# Binding an arginine-rich site on a MarR regulator

This site on the MarR-family transcriptional regulator from Mycetocola reblochoni mixes positively charged arginines with small hydroxyl groups and hydrophobic side chains, spread over helices and loops. A 64-residue minibinder has to cover it while compensating for the water that each polar group gives up. All structures and binding effects here are computed, and would need confirming by experiment.

Target sequence: MMTRSSDSDAPANEAGLDAASALITASARFARQATRIAEPQRSVIAWRVLATLHRDGPQRVGDLAVRERISQPTMTGVVKRLTDDGLLARSADPDDGRASLVDVTAHGAAELGLFRRRSAGRLLPALGRLDAAERDTLLAATALLDRLADALGEPAPEPPRSAEPTRGGEQSTP

Starting binder: SRLRRRRREYKRLIRRGRYDEALDVATEVFGEEKVQFLRDLFNFPEEFPRAIENEFDAKIEREQ

Folding the sequences together gives this model.
Amino acid sequence: MMTRSSDSDAPANEAGLDAASALITASARFARQATRIAEPQRSVIAWRVLATLHRDGPQRVGDLAVRERISQPTMTGVVKRLTDDGLLARSADPDDGRASLVDVTAHGAAELGLFRRRSAGRLLPALGRLDAAERDTLLAATALLDRLADALGEPAPEPPRSAEPTRGGEQSTP
Amino acid sequence: SRLRRRRREYKRLIRRGRYDEALDVATEVFGEEKVQFLRDLFNFPEEFPRAIENEFDAKIEREQ
């Protein structure tokens, strides 16, 4: 079976696909293990919802469902469980008093902080077994993973010479 | 409908502890990628079966 065009293209594309697949697999496995180490009784989606609300402020359940790529009934169950546990509460939408939003409570923010400290603390011995260059690589990778995740939700990015990822959720208002 | 029949089948298999067969039913309806995505988000067996049931309910409602 002959290749259809250039053999240099085929090997480069295959190596790139292998590297991307390995990155995705390693990242997912790492995130799952880190969550399990810190708080095994609370699911990954619960911590993701808490983190999103803490970072971005109040959201409607439907918006959370879209963001997390799960159905609204499924997200409603997650939110109900977190609300029953005192980690979330409803609040009024300041732009529409008839609508309600879900937001993290002070208790929820404290639990998220404890979860993050436990995760970091459980990782420290493993990080300590790395040399300085390896630790620097992992720390640098944090920013790159954030930028890659943002890029996957957007059109192709601008050239990388920009030092800061400018984040403009804002549009000019008329 | 066929979707409601598959939901009933899924629920029966979960109730009887036949999890591998239930996962096959869910995979045929939602696809392997989505089922694996939900497996990564929800603890098994405590939460994942209900998450799939909710996905069935949402899909059935959209069909109507």
């Amino acid at each position: 079976m002959m290749t259809r065009s250039s053999d240099s293209d085929a090997p480069a594309n295959e190596a790139g696909l292998d590297a991307a697949s390995a990155l995705i697999t390693a990242s997912a496995r790492f995130a799952r293990q880190a969550t399990r180490i810190a708080e095994p009784q609370r699911s990954v989606i619960a911590w993701r919802v808490l983190a999103t609300l803490h970072r971005d402020g109040p959201q409607r359940v439907g918006d959370l469902a879209v963001r997390e790529r799960i159905s609204q009934p499924t997200m409603t169950g997650v939110v109900k469980r977190l609300t029953d546990d005192g980690l979330l509460a409803r609040s009024a939408d300041p732009d529409d008093g008839r609508a309600s939003l879900v937001d993290v409570t002070a208790h929820g923010a404290a639990e998220l902080g404890l979860f993050r400290r436990r995760s970091a603390g459980r990782l420290l011995p493993a990080l300590g077994r790395l040399d300085a260059a390896e630790r620097d690589t992992l720390l640098a990778a944090t920013a790159l993973l954030d930028r890659l995740a943002d890029a996957l939700g957007e059109p192709a990015p601008e050239p990388p010479r920009s030092a800061e990822p400018t984040r403009g959720g804002e549009q000019s208002t008329p | 409908s066929r979707l409601r029949r598959r939901r009933r089948e899924y629920k029966r298999l979960i109730r009887r502890g036949r999890y591998d067969e239930a996962l096959d039913v869910a995979t045929e309806v939602f696809g392997e990628e989505k089922v694996q995505f939900l497996r990564d988000l929800f603890n098994f067996p405590e939460e994942f079966p209900r998450a799939i049931e909710n996905e069935f309910d949402a899909k059935i409602e959209r069909e109507q």

The binder approaches with its third and fourth helices and the loop between them. Each round changes the baseline, the best design so far, and is compared with it.

## Round 1: N43→G/A58→G

Binder N43, in the loop, rests against target S43, while A58, in helix 4, lies on target P73. Replacing both with glycine is predicted to be very damaging. No reliable bound arrangement emerges. Glycine removes side-chain surface and loosens the backbone, which could matter at either position. The starting design remains the baseline.

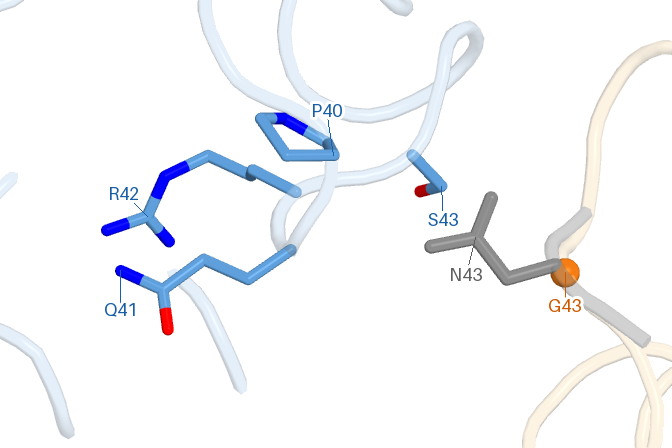
N43→G overlaid on the earlier pose near target P40, Q41, R42 and S43, with the old side chain gray, the new one orange and target residues blue. The close-ups each come from a single predicted structure, whose polar contacts are dashed; the text goes by what most predictions agree on, which may be fewer bonds.

## Round 2: F37→H/F42→M

Binder F37, in helix 3, lies against target R69, and loop residue F42 touches target I45, T74 and V78. Predicted binding becomes much stronger, and both changes enter the baseline.

H37 still lies along R69 but adds hydrogen bonds to it and to the backbone of target E68. M42 retains only I45. Nearby, binder K34 bonds to the R69 backbone and L38 meets target I70. A ring that can also hydrogen-bond plausibly suits this polar edge, though neither change is tested alone.

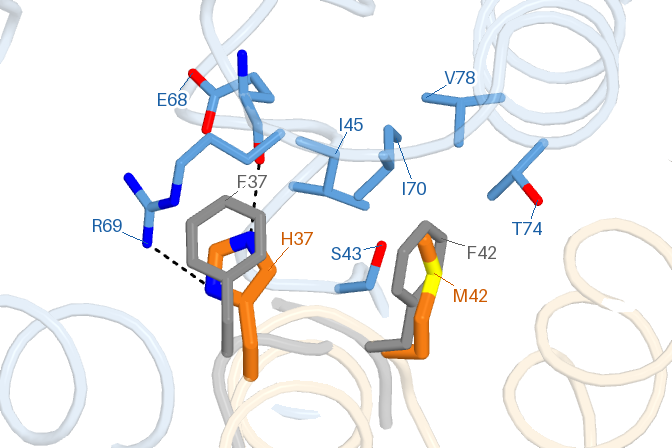
F37→H/F42→M with target I45, E68, R69, I70, T74 and V78.

## Round 3: K34→H/E47→R

Binder K34, in helix 3, hydrogen-bonds to the target R69 backbone. E47, in helix 4, bonds to target S43 and forms a salt bridge with R81. The variant is set aside, with weaker predicted binding. H34 only grazes R69, and R47 puts positive charge beside R81. Repulsion and lost hydrogen bonds probably outweigh a new salt bridge from binder E33 to R69.

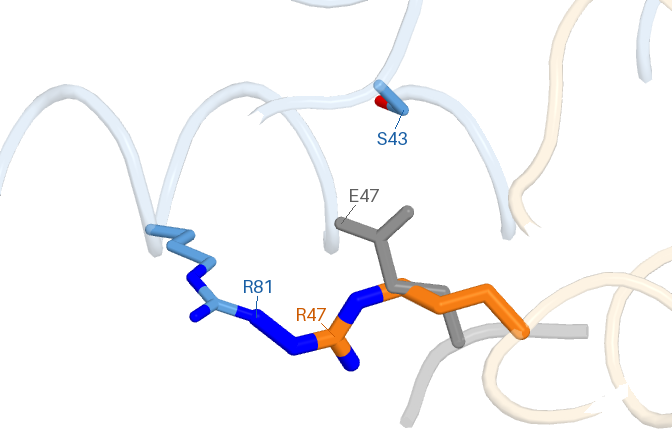
E47→R with target S43 and R81.

## Round 4: E55→S

Binder E55, in helix 4, sits against target S71 and hydrogen-bonds to its side chain and backbone. Serine here is predicted to be severely damaging, so E55 stays. The binder's placement becomes uncertain, perhaps because serine lacks the reach and charge to engage that loop.

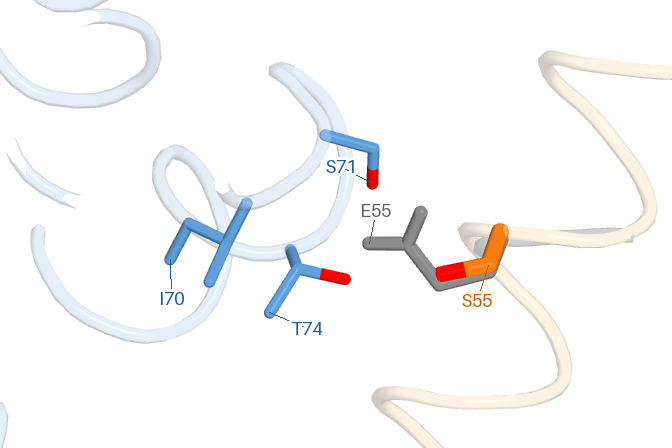
E55→S overlaid on the earlier pose, with target I70, S71 and T74.

## Round 5: D40→R/L41→V

In helix 3, binder D40 forms a salt bridge with target R32 and a backbone hydrogen bond to R36. L41 leans on target I45 and makes backbone-to-backbone bonds with V44 and I45. Predicted binding is far weaker, and the baseline holds.

R40 has just a glancing contact with V44, while V41 keeps I45 but loses the V44 bond. Charge reversal near arginines and a shorter, β-branched side chain could both contribute.

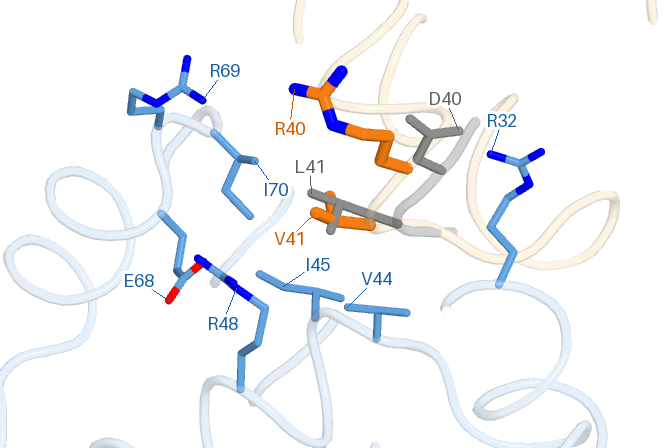
D40→R/L41→V with target R32, V44, I45 and R48.

## Round 6: E55→A

Alanine replaces the binder glutamate that bonds to target S71. The predicted damage is large, and the change is dropped. As with serine, no dependable pose is found. Alanine favors helices, so lost polar contact is a likelier cause than a weakened helix.

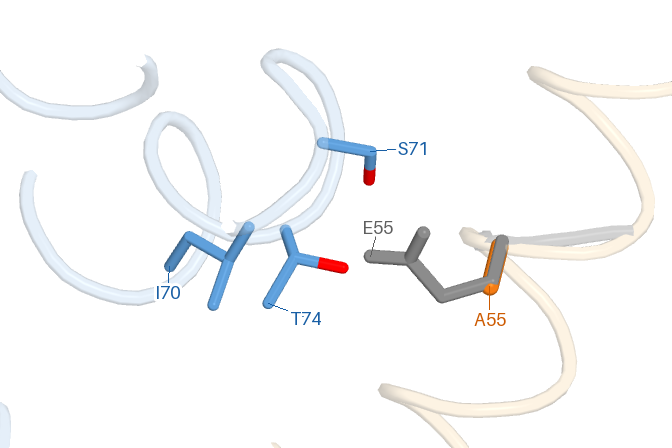
E55→A overlaid on the earlier pose, with target I70, S71 and T74.

## Round 7: P49→N

Binder P49, in helix 4, has no lasting contact with the target. Asparagine is predicted to be advantageous and joins the baseline.

N49 makes no lasting contact either, but the binder loop shifts. N43 trades a bond to the target P40 backbone for a backbone bond to S43, and F44 settles on target P40 and Q41. Removing proline's backbone constraint may let the loop seat better, an indirect effect.

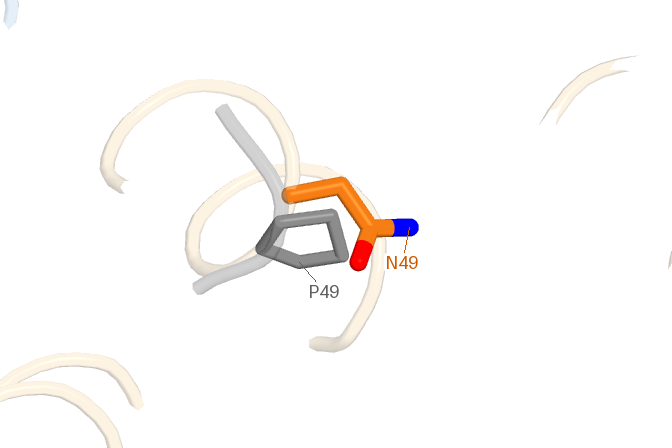
P49→N, with no target residue close enough to be drawn.

## Round 8: D40→K

This time the binder aspartate paired with target R32 changes alone. Lysine gives weaker predicted binding and is not kept. K40 merely brushes target V44, having lost both R32 and the backbone bond to R36. Together with round 5, this suggests that positive charge fits poorly beside these arginines.

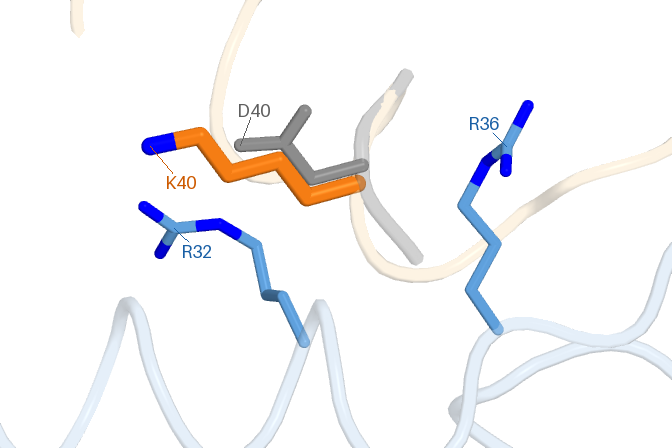
D40→K with target R32 and R36.

## Round 9: E55→T/A58→D

Binder E55 now bonds to target T74 as well as S71, and A58 touches P73. The pair is predicted to be tolerated, with no clear gain, so the baseline stands.

T55 hardly reaches S71, but D58 now lies against it, and binder N54 gains a hydrogen bond to T74. An acid one helical turn along may stand in for E55, although threonine could itself be more acceptable than serine or alanine.

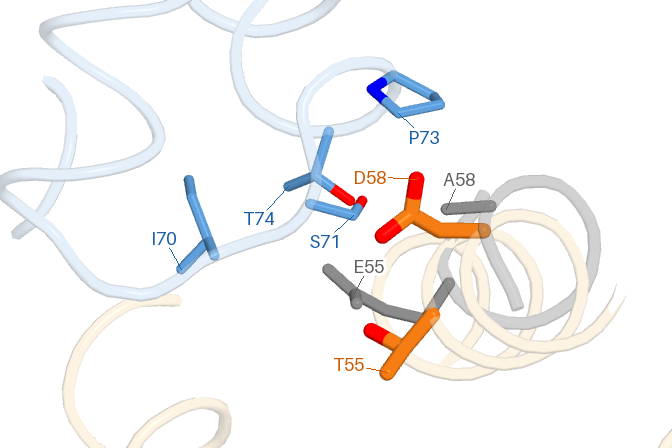
E55→T/A58→D with target I70, S71, P73 and T74.

## Round 10: L41→Q/E47→K

Binder L41 covers target I45 and bonds to the V44 and I45 backbone, while E47 links target S43 and R81. Predicted binding weakens sharply, and neither change is retained. The complex has no trustworthy geometry to inspect. A polar amide on a hydrophobic patch and a lysine facing R81 are both plausible causes.

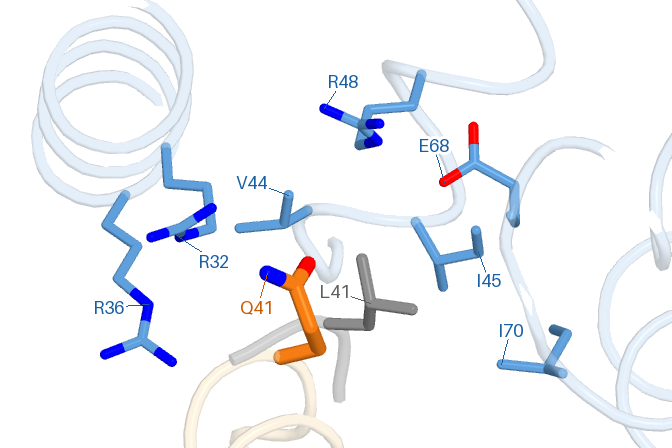
L41→Q overlaid on the earlier pose, with target V44, I45, R48 and I70.

## Round 11: K34→A/H37→I

Binder K34 only skims target R69 in this baseline, whereas H37 hydrogen-bonds to R69 and the E68 backbone. These changes are predicted to be damaging and are discarded. A34 loses touch with the target, and I37 lies on R69 without hydrogen bonding. Binder E33 again pairs with R69, but apparently cannot make up for the missing polar contacts.

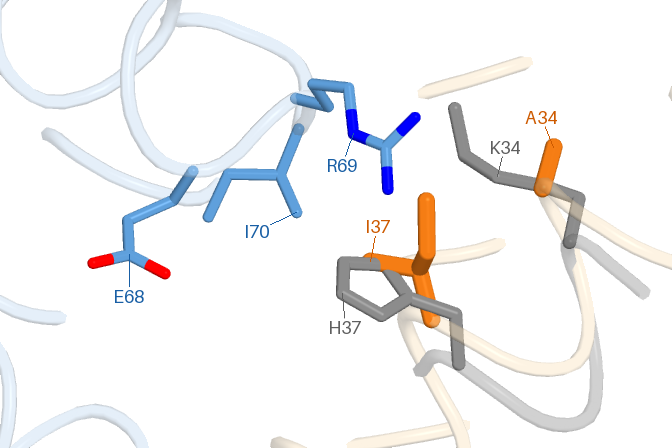
K34→A/H37→I with target E68, R69 and I70.

## Round 12: N43→F/E47→D

Binder N43 touches target S43 and bonds to it through the backbone. E47 reaches both S43 and R81. Predicted binding is much weaker, leaving the baseline in place.

F43 keeps the backbone bond and adds contact with target P40. D47 preserves the R81 salt bridge but loses S43, and binder E55 loses some of its hold on S71. The bulky ring or the shorter acid may shift the binder, so keeping the charge is no guarantee.

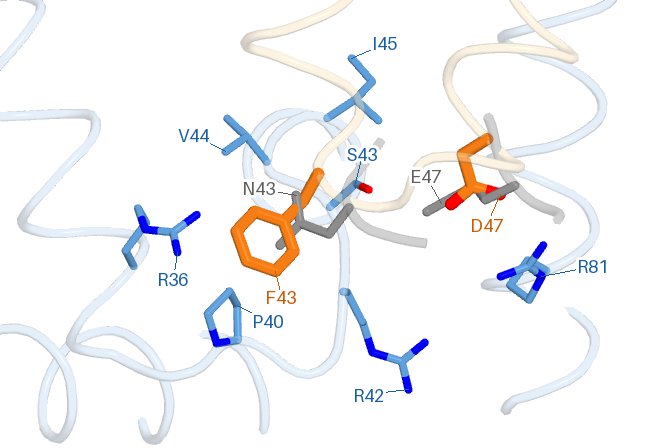
N43→F/E47→D with target P40, S43 and R81.

## Round 13: N54→D

Binder N54, in helix 4, rests on target P73 and T74. Aspartate leaves predicted binding about the same and is not adopted. D54 touches the same residues, and binder F44 adds contact with target S43. The similar shape probably suffices, while the added charge finds no salt-bridge partner.

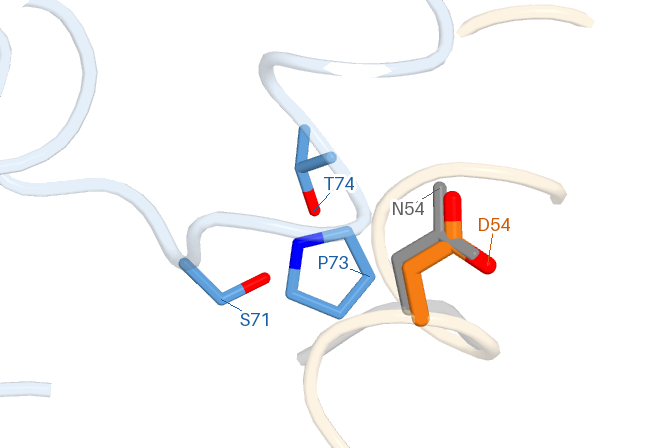
N54→D with target S71, P73 and T74.

## Round 14: N43→L

The binder asparagine beside target S43 becomes leucine. This is predicted to be tolerated, without improving on the baseline, which keeps N43. L43 holds the backbone bond and spreads over target R32, T35, R36 and V44, but binder E55 gives up hydrogen bonds to S71 and T74. The gains and losses may cancel.

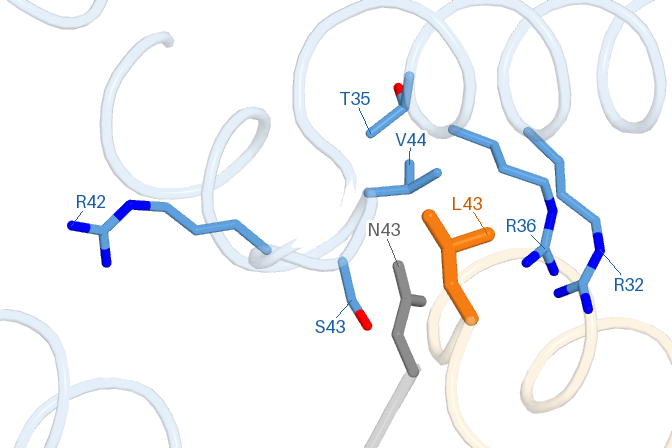
N43→L with target R32, T35, R36, S43 and V44.

## Round 15: D40→W/N43→F

Binder D40 engages target R32 and R36, and N43 adjoins target S43. Aromatic rings at both positions are predicted to be highly damaging and are rejected. The binder cannot be placed with confidence. Crowding and loss of the R32 salt bridge are reasonable, inseparable explanations.

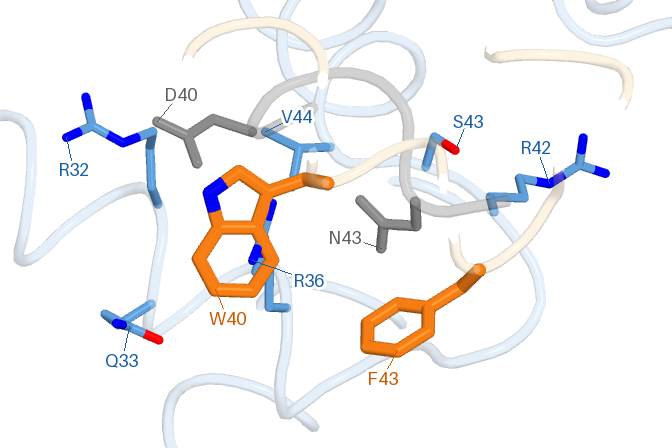
D40→W/N43→F overlaid on the earlier pose, with target R32, R36, S43 and V44.

## Round 16: R39→P/E55→L

Binder R39, in helix 3, makes a backbone hydrogen bond to target R36, and E55 bonds to target S71 and T74. The baseline is kept, as predicted binding is far weaker. No convincing pose remains. Proline may distort the helix, and leucine cannot supply the glutamate's hydrogen bonds.

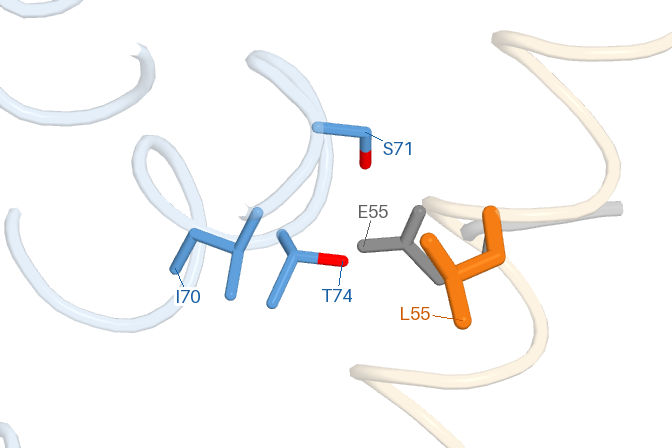
E55→L overlaid on the earlier pose, with target I70, S71 and T74.

## Round 17: L41→F/F44→W

Binder L41 sits on target I45, and loop residue F44 lies along target P40, Q41 and R42. Enlarging both is predicted to do heavy damage, so neither is carried forward.

F41 keeps its backbone bonds but moves from I45 to target V44 and R48. W44 has no persistent contact, and binder N43 loses its bond to S43. The larger rings seem to unseat the loop, despite new contacts from binder M42.

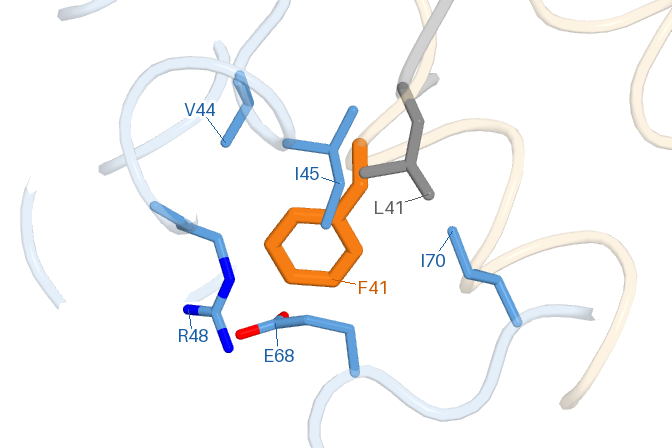
L41→F with target V44, I45, R48, E68 and I70.

## Round 18: M42→F/N43→D

Binder M42 touches only target I45, and N43 holds target S43. The combination is predicted to be advantageous and becomes the baseline.

F42 again spans target I45, T74 and V78. D43 keeps the S43 contacts, adds a salt bridge with target R36 and bonds to the V44 backbone. Fuller hydrophobic cover and charge pairing could each help. The return of phenylalanine also hints that histidine drove the gain in round 2.

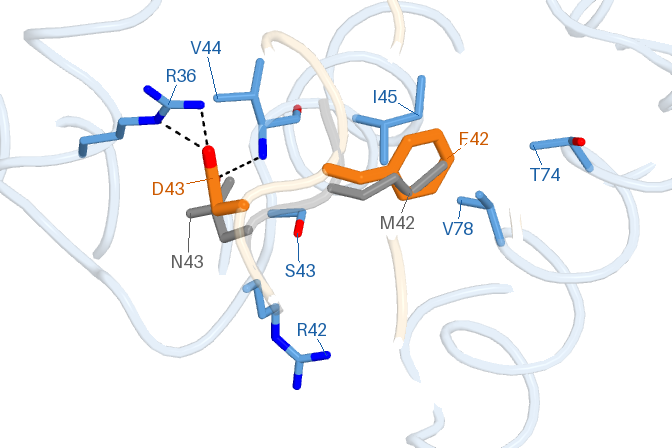
M42→F/N43→D with target R36, S43, V44, I45, T74 and V78.

## Round 19: D43→E/E47→K

Binder D43 pairs with target R36 and bonds to S43 and V44, while E47 engages target S43 and R81. Predicted binding drops steeply, and both changes are discarded.

E43 retains only the backbone bond to S43, K47 brings like charge near R81, and binder F44 slips off target Q41 and R42. Repulsion is a likely factor, and the longer acid may also fit poorly.

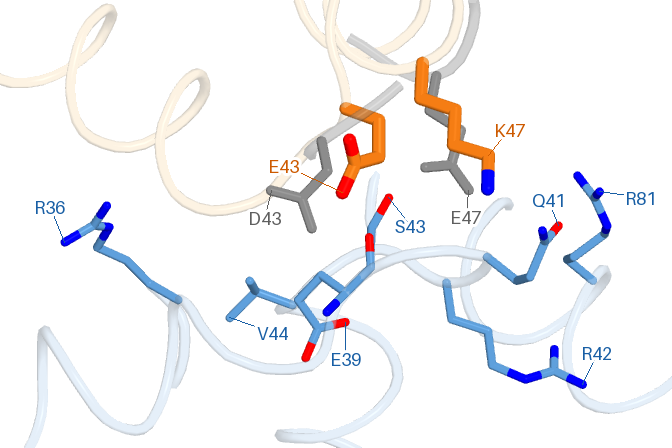
D43→E/E47→K with target R36, S43, V44 and R81.

## The final design

The best design comes from round 18 and differs from the start by F37→H/N43→D/P49→N. Its predicted binding is much stronger than the start's, and its interface is modelled with confidence.

Final binder: SRLRRRRREYKRLIRRGRYDEALDVATEVFGEEKVQHLRDLFDFPEEFNRAIENEFDAKIEREQ

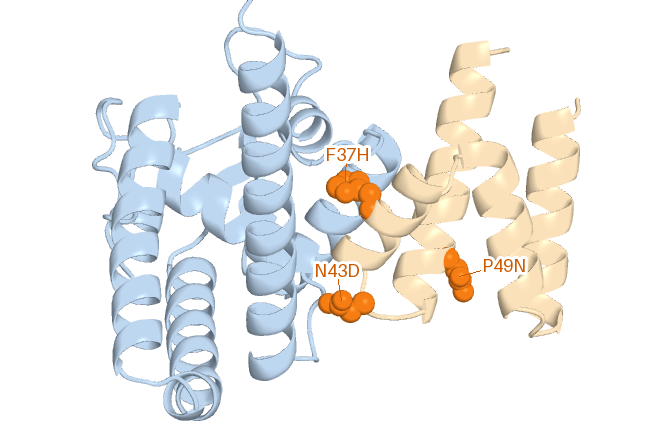
The whole final complex, with the target pale blue, the binder pale orange and side chains that differ from the start as orange spheres.

## What this target wants

The predictions favor acids facing the target's arginines: binder D40 at R32, D43 at R36 and E47 at R81. They also favor polar partners for the target loop, with binder H37 at E68 and R69, and E55 at S71 and nearby T74. Between these, binder L41 covers target I45, F42 spans I45, T74 and V78, and F44 lies along P40 to R42. Binder position 54 accepts asparagine or aspartate, and position 49 does better with asparagine than proline.

The predictions argue against positive charge at binder position 40, and against serine or alanine at 55. Evidence from paired changes, which is less certain, also disfavors positive charge at 47, resized acids at 43 and 47, glycine at 43 and 58, proline at 39, replacing L41, and extra aromatic bulk at 40, 43 or 44.